The binder, an antibody Fv, covered a patch of its target where a helix runs beside a short strand, bordered by loops and part of another helix. The patch mixes alanine, leucine and isoleucine side chains with charged ones. The target was a thioredoxin-like fold domain-containing protein from Pseudomonadota. All structures and binding effects here were computed, not measured.

Target sequence: MYAEKMNDKTMKLTLIGTGEPLLRLQKRLGCAATELGVTLQLDIEKDPGAVGLRYEQTPAVLAQGRCIVIGLPRTEEIVALLHALPETKAGAQE

Starting design: VH: EVQLVESGGGLVQPGGSLRLSCAASGFTLSRYLMHWVRQAPGKGLEWVGLIVASKGLTIYDPKFQDRATISADNSKNTAYLQMNSLRAEDTAVYYCARSENMVLDYWGQGTLVTVSS VL: DIQMTQSPSSLSASVGDRVTITCRASRDIYNFLNWYQQKPGKAPKVLIYYTDNLEEGVPSRFSGSGSGTDYTLTISSLQPEDFATYYCLQFLRFPYTFGQGTKVEIK

Computed backbone of the complex, before any changes:
């Protein structure tokens, strides 16, 4: 049996947006991370223009220099999306 | 070497059921998303669903959700697709594929399911 | 669900031709789009991911572009091994959806 490597994985994510939609996404990310057994390092960027996005593309999540979520997917969908990210060194993302 | 091998296809009567297998080698199935994609003869590709094998979490195209079950056996490094209540329109080659970063980078050879009375 | 419409459905071309295949989404998909190639009797193989990123090992004659609802795969100089069916795939929202395919045939 191959054991899950939960305690070896830290994911550095940047959340883009403001207000209630951002808070809902942040909560769903936390739930998904708990399900996966990973630790999140979250930065928040309130200005979508700073990362080349428009307001209608928020809330959003960037990982490894790429936008991986736009909007408010269900928590189970976020679990799949985070699981699909390749393993990376903590702090190496841009 | 990464390899995916589907099996379990064949001839099935309408209303029947079958279970397809996707045996993975060269990688640990639970570290990736595993997808099922089908292709009716002479037609295009159609996404069926996926599994996060380490957690058993599944996501389906709604049109299959009532009669498809995707599962995995991590000890055998194998994913499965169970289809029930089969109809002629379910005749297709069924592929499994893995994904990383939402790219379906390795696919099996496919297994043909024929639903015919 | 997001609908993906490819055009043309098929085309005939000669070796050396420039080939352009278009994929249109029913809504903005923000470059969440991949391109796949499928040869007869074979499984698909990824060519381009996130609209314009060339997959490792794919020849540089393949390129992708687009934004919003309109996306394009271009083969700058068609080679004999490029006669195949090409599919776009959107991955902005589940369920993932493919275009219906574009068959590139030898003239």
């Amino acid at each position: 049996m191959y054991a899950e490597k939960m305690n070896d994985k830290t994911m550095k994510l940047t959340l883009i947006g403001t207000g209630e939609p951002l808070l809902r996404l942040q909560k769903r990310l936390g739930c998904a991370a708990t399900e996966l057994g990973v630790t999140l390092q979250l930065d928040i960027e309130k200005d979508p223009g700073a990362v080349g996005l428009r307001y209608e593309q928020t809330p959003a999540v960037l990982a490894q220099g790429r936008c991986i979520v736009i909007g408010l997917p269900r928590t189970e969908e976020i679990v799949a999306l985070l699981h699909a990210l390749p393993e990376t060194k903590a702090g190496a993302q841009e | 070497e990464v390899q995916l091998v589907e099996s379990g296809g064949g001839l099935v009567q309408p209303g029947g059921s079958l279970r397809l297998s996707c045996a993975a080698s060269g990688f640990t199935l639970s570290r990736y998303l595993m997808h099922w994609v089908r292709q009716a003869p002479g037609k295009g590709l159609e996404w069926v669903g996926l599994i996060v094998a380490s957690k058993g979490l599944t996501i389906y195209d709604p049109k299959f959700q009532d009669r498809a079950t995707i599962s995995a056996d991590n000890s055998k490094n194998t994913a499965y697709l169970q289809m029930n209540s089969l109809r002629a329109e379910d005749t297709a080659v069924y592929y499994c594929a893995r994904s990383e970063n939402m790219v379906l980078d390795y696919w099996g050879q496919g297994t043909l399911v024929t639903v015919s009375s | 669900d997001i609908q993906m419409t490819q055009s043309p459905s098929s085309l005939s071309a000669s070796v050396g031709d420039r080939v352009t295949i278009t994929c249109r989404a029913s809504r903005d998909i923000y470059n969440f789009l991949n391109w796949y190639q499928q040869k007869p009797g074979k499984a698909p193989k990824v060519l381009i991911y996130y609209t314009d990123n060339l997959e490792e090992g794919v020849p540089s004659r393949f390129s992708g572009s687009g934004s919003g609802t309109d996306y394009t795969l271009t083969i700058s100089s068609l080679q004999p091994e490029d006669f195949a069916t090409y599919y776009c795939l959107q991955f902005l929202r589940f369920p993932y959806t493919f275009g219906q395919g574009t068959k590139v045939e030898i003239k």

Numbering is sequential along each chain, not by an antibody scheme. Binder residues are marked heavy or light, and unmarked residues are the target's. In the starting model, the heavy chain lay along the helix from E76 to A84, while the light chain covered the strand from R66 to I70. Each mutant was made from the current lead, initially this design, and compared with it.

The first mutant, light F32W + light F94K, was strongly disfavored by the calculation. Light F32 had rested on C67, I68 and I70, and light F94 against E77. The mutant could not be placed reliably, so its contacts were unknown. Tryptophan may have been too bulky for the strand, and lysine, although opposite in charge to E77, gave up an aromatic face.

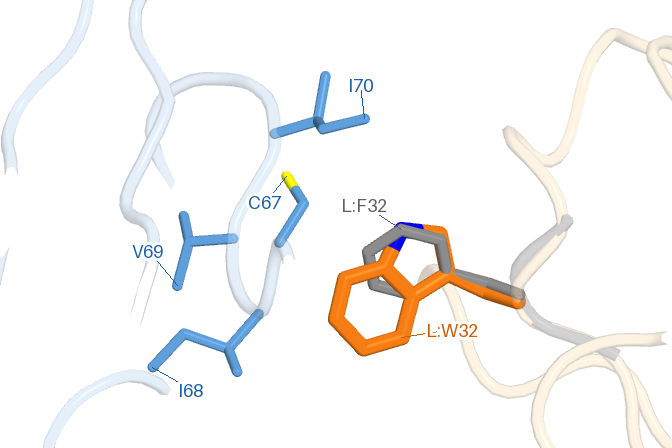
Light F32W, laid onto the earlier design's pose, with the old side chain gray, the new one orange and target residues C67, I68, V69 and I70 blue. Only one of the repeated predictions is pictured each time, with dashes for its possible hydrogen bonds; a bond that most other predictions lack is treated as absent in the text.

Heavy S54K + light F32I was predicted to impair binding. Heavy K54 packed against H83, which the serine had only grazed. Light I32, however, kept just a marginal contact with C67, and light Y50 lost its hydrogen bond to the C67 backbone. The looser fit along the strand probably outweighed the gain on the helix.

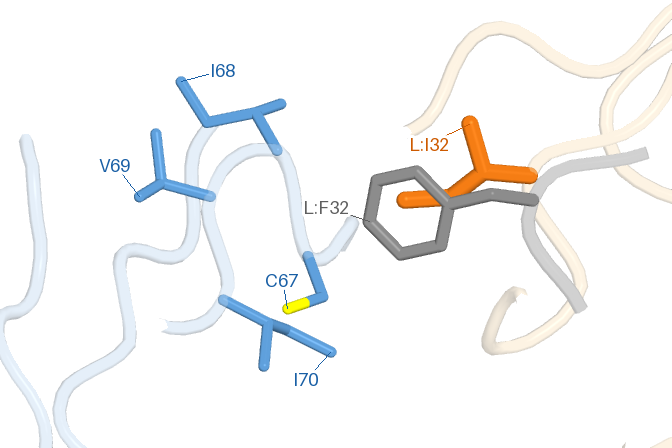
Light F32I beside target residues C67, I68, V69 and I70.

With heavy V52L + light N53Y, the modelled interface deteriorated sharply. Heavy V52 had sat against A80 and H83, whereas light N53 hardly reached R66. No dependable pose emerged. A longer side chain may not fit so close to the helix, though the tyrosine could also have been responsible.

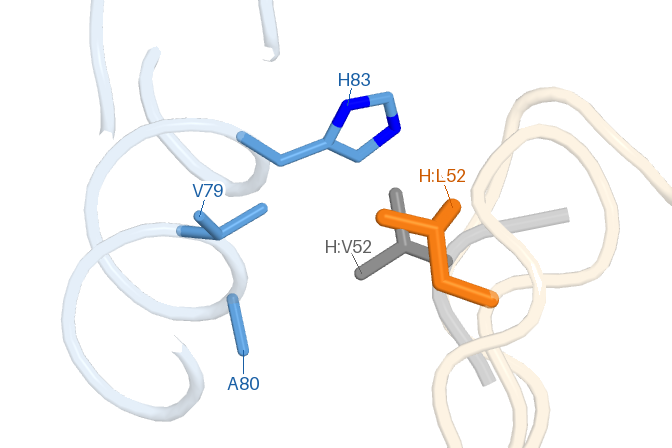
Heavy V52L with target residues V79, A80 and H83.

Heavy V52F + heavy K55N + heavy E100M + light Y30H was predicted to diminish binding greatly. Besides enlarging the valine facing the helix, it replaced heavy K55, which had hydrogen-bonded to the E35 backbone and leaned on L36. Heavy E100 had touched P86, and light Y30 had covered Q57 and I70. With so much altered and the binding mode unresolved, no single substitution could be blamed.

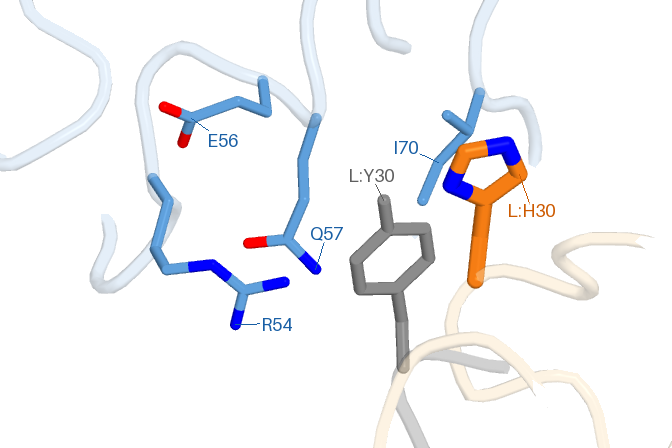
Light Y30H among target residues R54, E56, Q57 and I70.

Next came heavy Y32F + heavy I59V + light Y49I + light N53F, which the calculation heavily disfavored. Heavy F32 brushed H83 as the tyrosine had, but shortening heavy I59 removed its packing against E77. Both light-chain positions, including framework position 49, lost their glancing contact with R66. These small losses may have added up, although they hardly accounted for so large a drop.

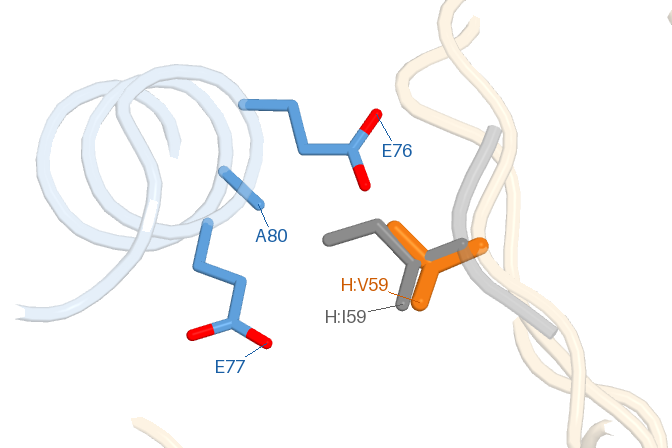
Heavy I59V near target residues E76, E77 and A80.

Heavy K55L + light Y30Q was predicted to impair binding severely. The model found no convincing arrangement of the complex, leaving only chemical inference. A leucine side chain cannot donate the lysine's hydrogen bond to the E35 backbone, and glutamine lacks the broad ring that light Y30 had laid over Q57 and I70.

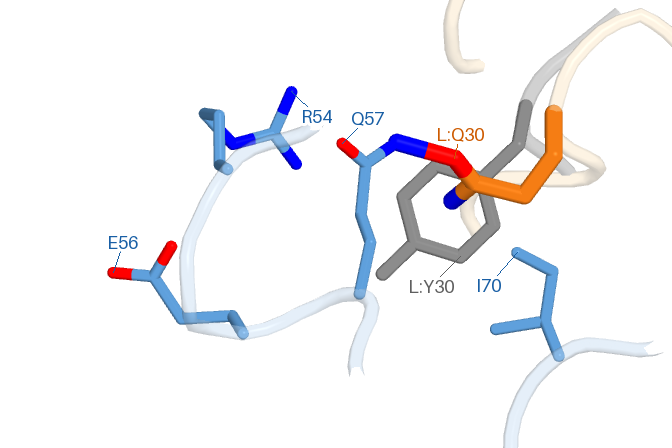
Light Y30Q with target residues R54, E56, Q57 and I70.

For light Y30L + light F94Y, the modelled interface deteriorated greatly. The substitutions removed the ring over Q57 and I70 and added a hydroxyl to the ring against E77. Either could have disturbed the light chain's fit, but the pose was too uncertain to show how.

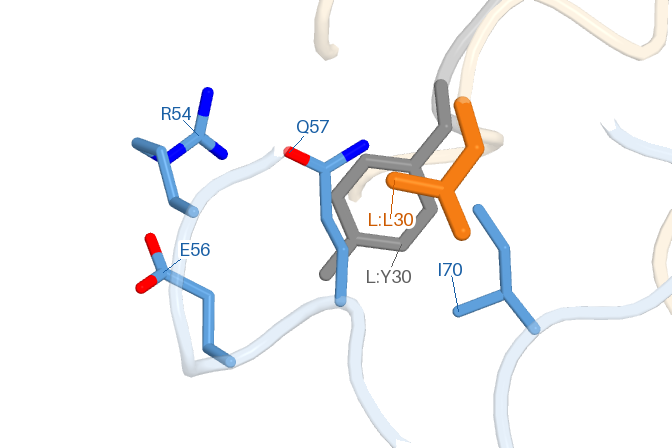
Light Y30L, laid onto the earlier design's pose, with target residues R54, E56, Q57 and I70.

Heavy S54P + heavy N101D left predicted binding essentially unchanged and was not carried forward. The proline packed on H83 more fully than the serine had. Heavy D101 preserved the main-chain hydrogen bond with A84 and the contact with P86, and added salt bridges to R66 and K89. Exposed ion pairs often barely repay the cost of shedding water, which may be why the extra contacts brought no net benefit.

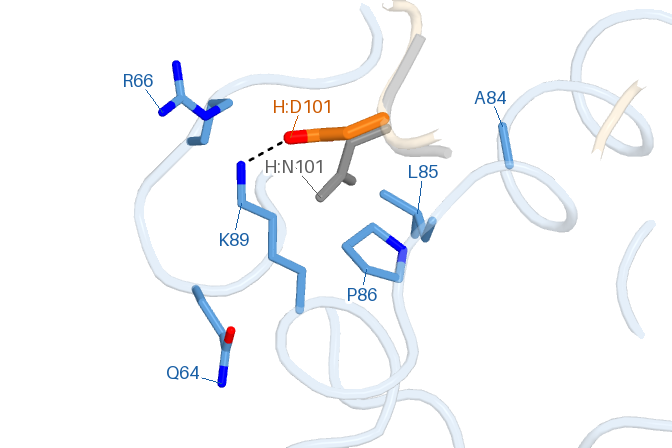
Heavy N101D with target residues R66, A84, P86 and K89.

Heavy N101Q + light R93K was predicted to improve binding and became the current lead. Heavy Q101 did what the asparagine had done, bonding backbone to backbone with A84 and resting on P86. Light K93 lost the arginine's hydrogen bond to the I70 backbone and found no lasting partner. The contacts did not explain the gain.

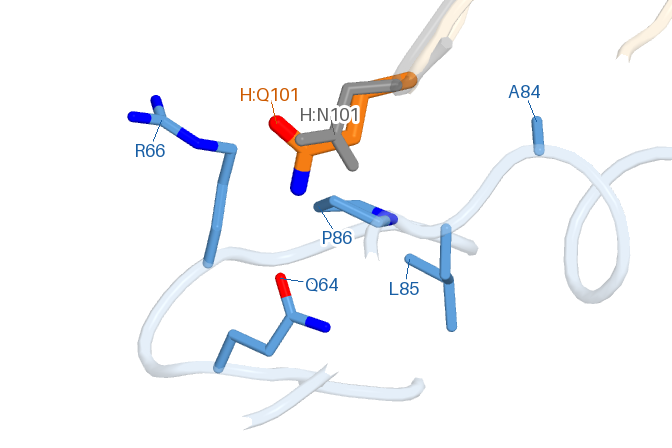
Heavy N101Q with target residues Q64, R66, A84 and P86.

Heavy L33N + heavy E100Y was favored by the calculation, and both substitutions were kept. Heavy L33 had spread over A80, H83 and A84; the asparagine packed on A80 and hydrogen-bonded to its backbone. Heavy Y100 stayed against P86, and heavy M102 now reached I68. A compact polar group plausibly suited the helix backbone, and aromatic rings generally pack well on proline, but the two effects could not be separated.

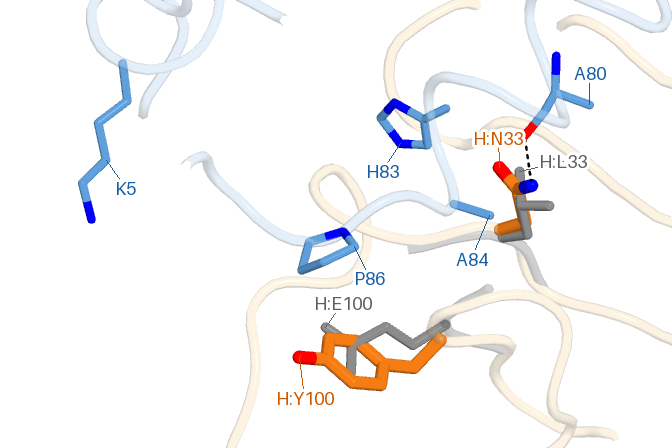
Heavy L33N and heavy E100Y with target residues A80, H83, A84 and P86.

On that background, heavy L50V + light Y30L was predicted to diminish binding sharply. The shorter heavy V50 no longer reached A80, while light L30 still touched Q57 and I70. A new hydrogen bond from heavy Q101 to Q64 and packing of light Y49 on R66 did not compensate. The cost may have come from a gap over A80, from leucine being a poor stand-in for the ring, or from both.

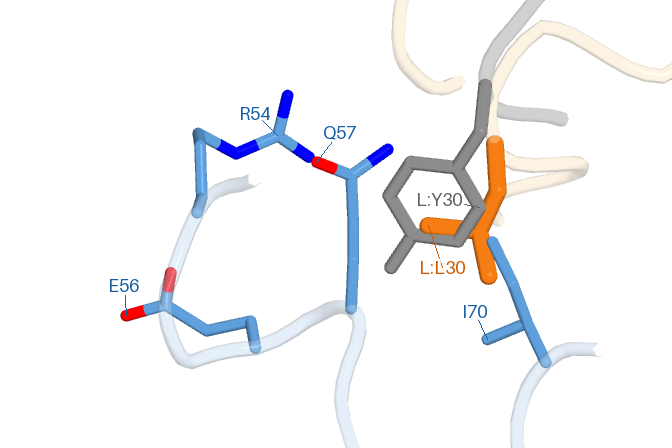
Light Y30L beside target residues R54, E56, Q57 and I70.

When heavy N33M + light Y50A was introduced, the modelled interface deteriorated drastically. Each substitution removed a side chain that had hydrogen-bonded to the target's backbone, heavy N33 at A80 and light Y50 at C67. Alanine was also unlikely to replace the tyrosine's packing on R66. These were plausible causes, though there was no trustworthy pose to check them against.

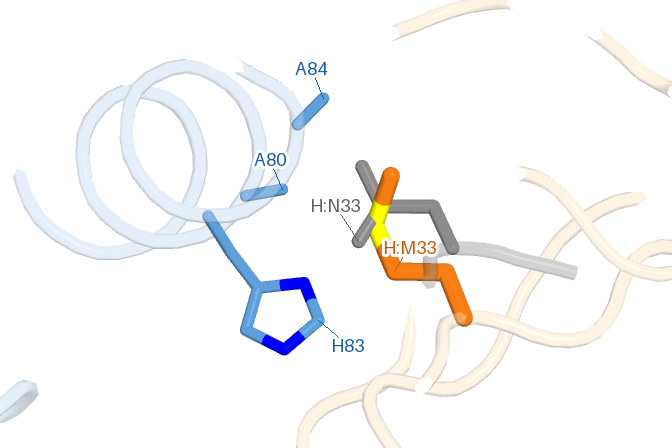
Heavy N33M with target residues A80, H83 and A84.

The mutant heavy N33Y + heavy L57H was strongly disfavored by the calculation. It put a large ring where asparagine had fitted against A80, and a polar imidazole where leucine had lain across E76 and V79. Its placement remained unsettled, so crowding along the helix was only a possible explanation.

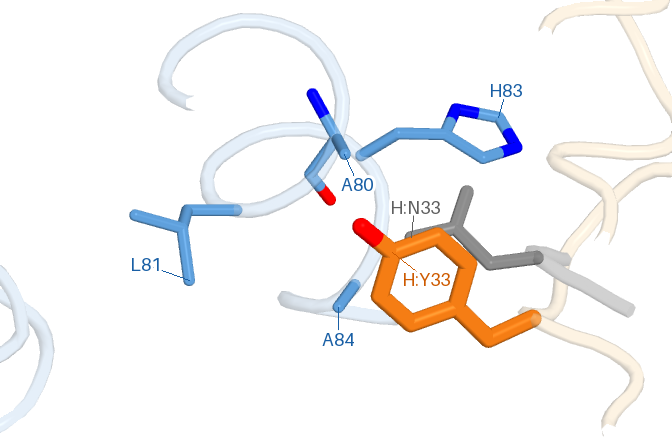
Heavy N33Y with target residues A80, L81, H83 and A84.

Light D28Q + light Y30N was predicted to impair binding. The neutral light Q28 lost the aspartate's salt bridge to R54 and made no persistent contact. Light N30 remained against Q57 and I70 and even added a hydrogen bond to Q57. That bond apparently could not make up for the missing charge pair and the smaller packing surface.

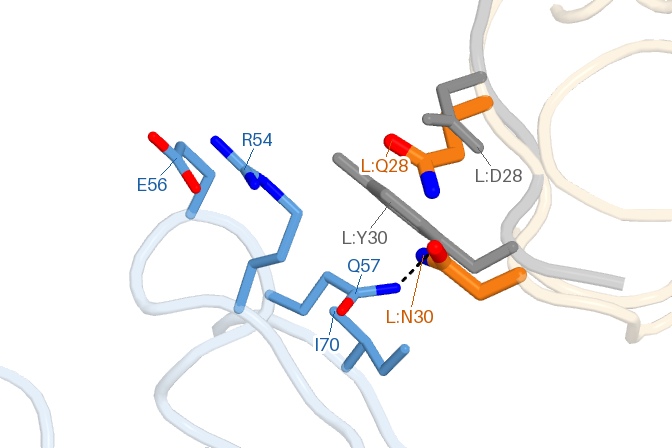
Light Y30N and light D28Q with target residues R54, E56, Q57 and I70.

With light Y50Q + light N53Y, the modelled interface deteriorated. Light Q50 retained the tyrosine's packing on R66 and its bond to the C67 backbone, and also hydrogen-bonded to R66. Light Y53 lost the asparagine's faint contact with R66, while light Y49 gained packing there. Heavy M102, meanwhile, came off A84. That loss or glutamine's greater flexibility might have mattered, but the contacts gave no clear answer.

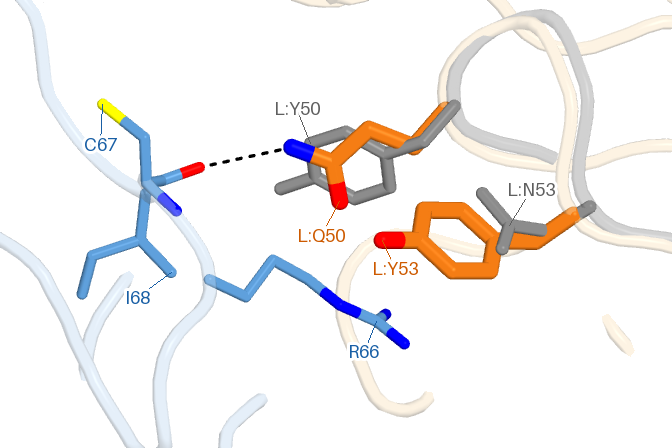
Light Y50Q and light N53Y with target residues R66, C67 and I68.

Heavy S30T + heavy M34I + heavy S99D + heavy M102F was predicted to boost binding, and this mutant took over as the current lead. Heavy T30 kept the backbone hydrogen bond to H83, heavy position 34 still made no regular contact, and heavy D99 merely skimmed A84, like the serine. Heavy F102 held the methionine's contacts with I68, L81 and A84 and extended them to L85. A rigid ring filling the hydrophobic patch between strand and helix was the most visible explanation, although it was never tested alone.

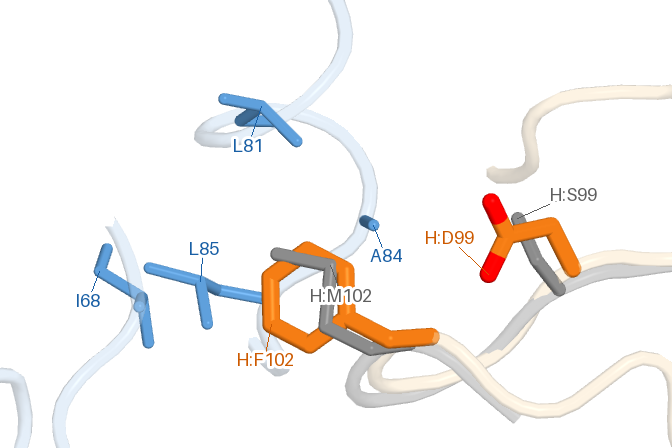
Heavy M102F and heavy S99D with target residues I68, L81, A84 and L85.

Heavy V52I + light F32W was heavily disfavored by the calculation. Both larger side chains kept their predecessors' contacts, with heavy I52 adding V79 and light W32 adding V69. Yet light Y50 lost its hydrogen bond to the C67 backbone, as it had in the mutant carrying light F32I. This suggested that phenylalanine was the size that let the neighbouring tyrosine reach the strand, and that touching more of the target need not mean fitting it better.

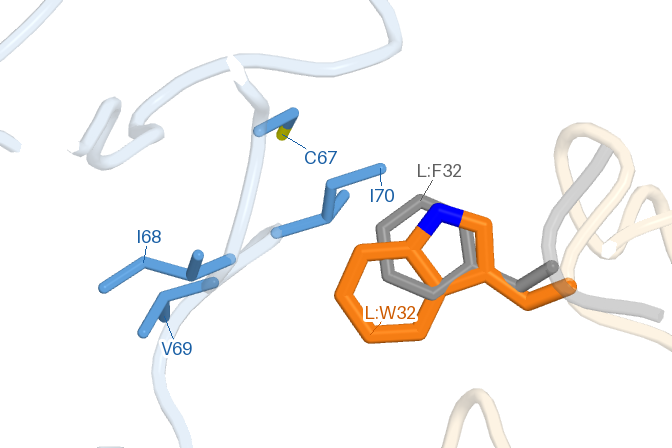
Light F32W beside target residues C67, I68, V69 and I70.

Heavy V52Q + heavy Q101V was predicted to diminish binding greatly. A longer, polar side chain replaced the valine on A80 and H83. A β-branched one entered where heavy Q101 had touched P86 and bonded through its main chain to A84, possibly straining that loop. The complex could not be modelled with confidence, so neither effect was established.

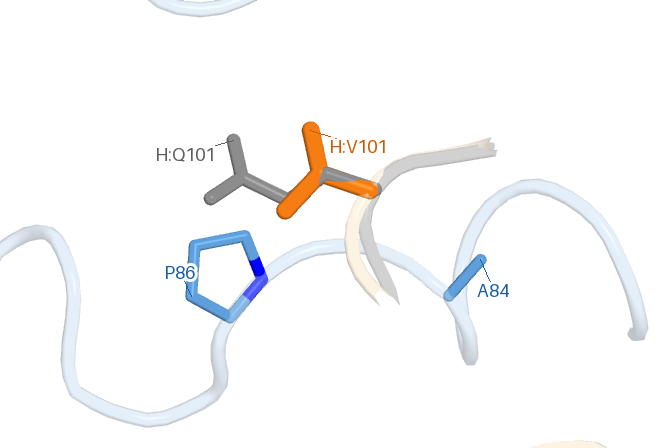
Heavy Q101V with target residues A84 and P86.

The best design overall therefore carried heavy S30T + heavy L33N + heavy M34I + heavy S99D + heavy E100Y + heavy N101Q + heavy M102F + light R93K. It was predicted to bind far better than the starting design, and its interface was modelled with confidence.

Final design: VH: EVQLVESGGGLVQPGGSLRLSCAASGFTLTRYNIHWVRQAPGKGLEWVGLIVASKGLTIYDPKFQDRATISADNSKNTAYLQMNSLRAEDTAVYYCARDYQFVLDYWGQGTLVTVSS VL: DIQMTQSPSSLSASVGDRVTITCRASRDIYNFLNWYQQKPGKAPKVLIYYTDNLEEGVPSRFSGSGSGTDYTLTISSLQPEDFATYYCLQFLKFPYTFGQGTKVEIK

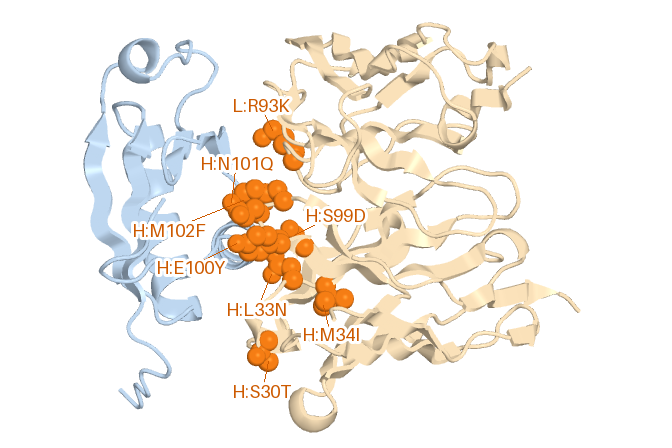
The whole final complex, with the target pale blue, the binder pale orange and the side chains that differ from the start as orange spheres.

Since substitutions always came in groups, the preferences of individual positions remained inferences. At the centre, the predictions favored a large hydrophobic side chain, heavy F102, over I68, L81, A84 and L85. Beside it, heavy Y100 and heavy Q101 rested on P86, the latter with a main-chain hydrogen bond to A84. Along the helix they favored a compact polar residue, heavy N33, which in the final model bonded to both H83 and the A80 backbone. Closely sized aliphatic residues surrounded it: heavy L50, heavy V52, heavy L57 and heavy I59. Heavy T30 and heavy K55 supplied outlying hydrogen bonds to H83 and the E35 backbone, respectively.

On the light chain, the predictions favored keeping the aromatic set: light Y30 on Q57 and I70, light F32 on the strand, light Y50 on R66 and the C67 backbone, and light F94 on E77 and L81. An acidic light D28 paired with R54 at the edge. The changes to avoid, by these calculations, were replacing those rings, enlarging heavy V52 or heavy N33, shortening heavy L50 or heavy I59, and giving up the hydrogen bonds to the A80, C67 or E35 backbone. Extra salt bridges or side-chain hydrogen bonds at the rim did not reliably improve predicted binding, and a close fit to the helix and strand appeared to matter more.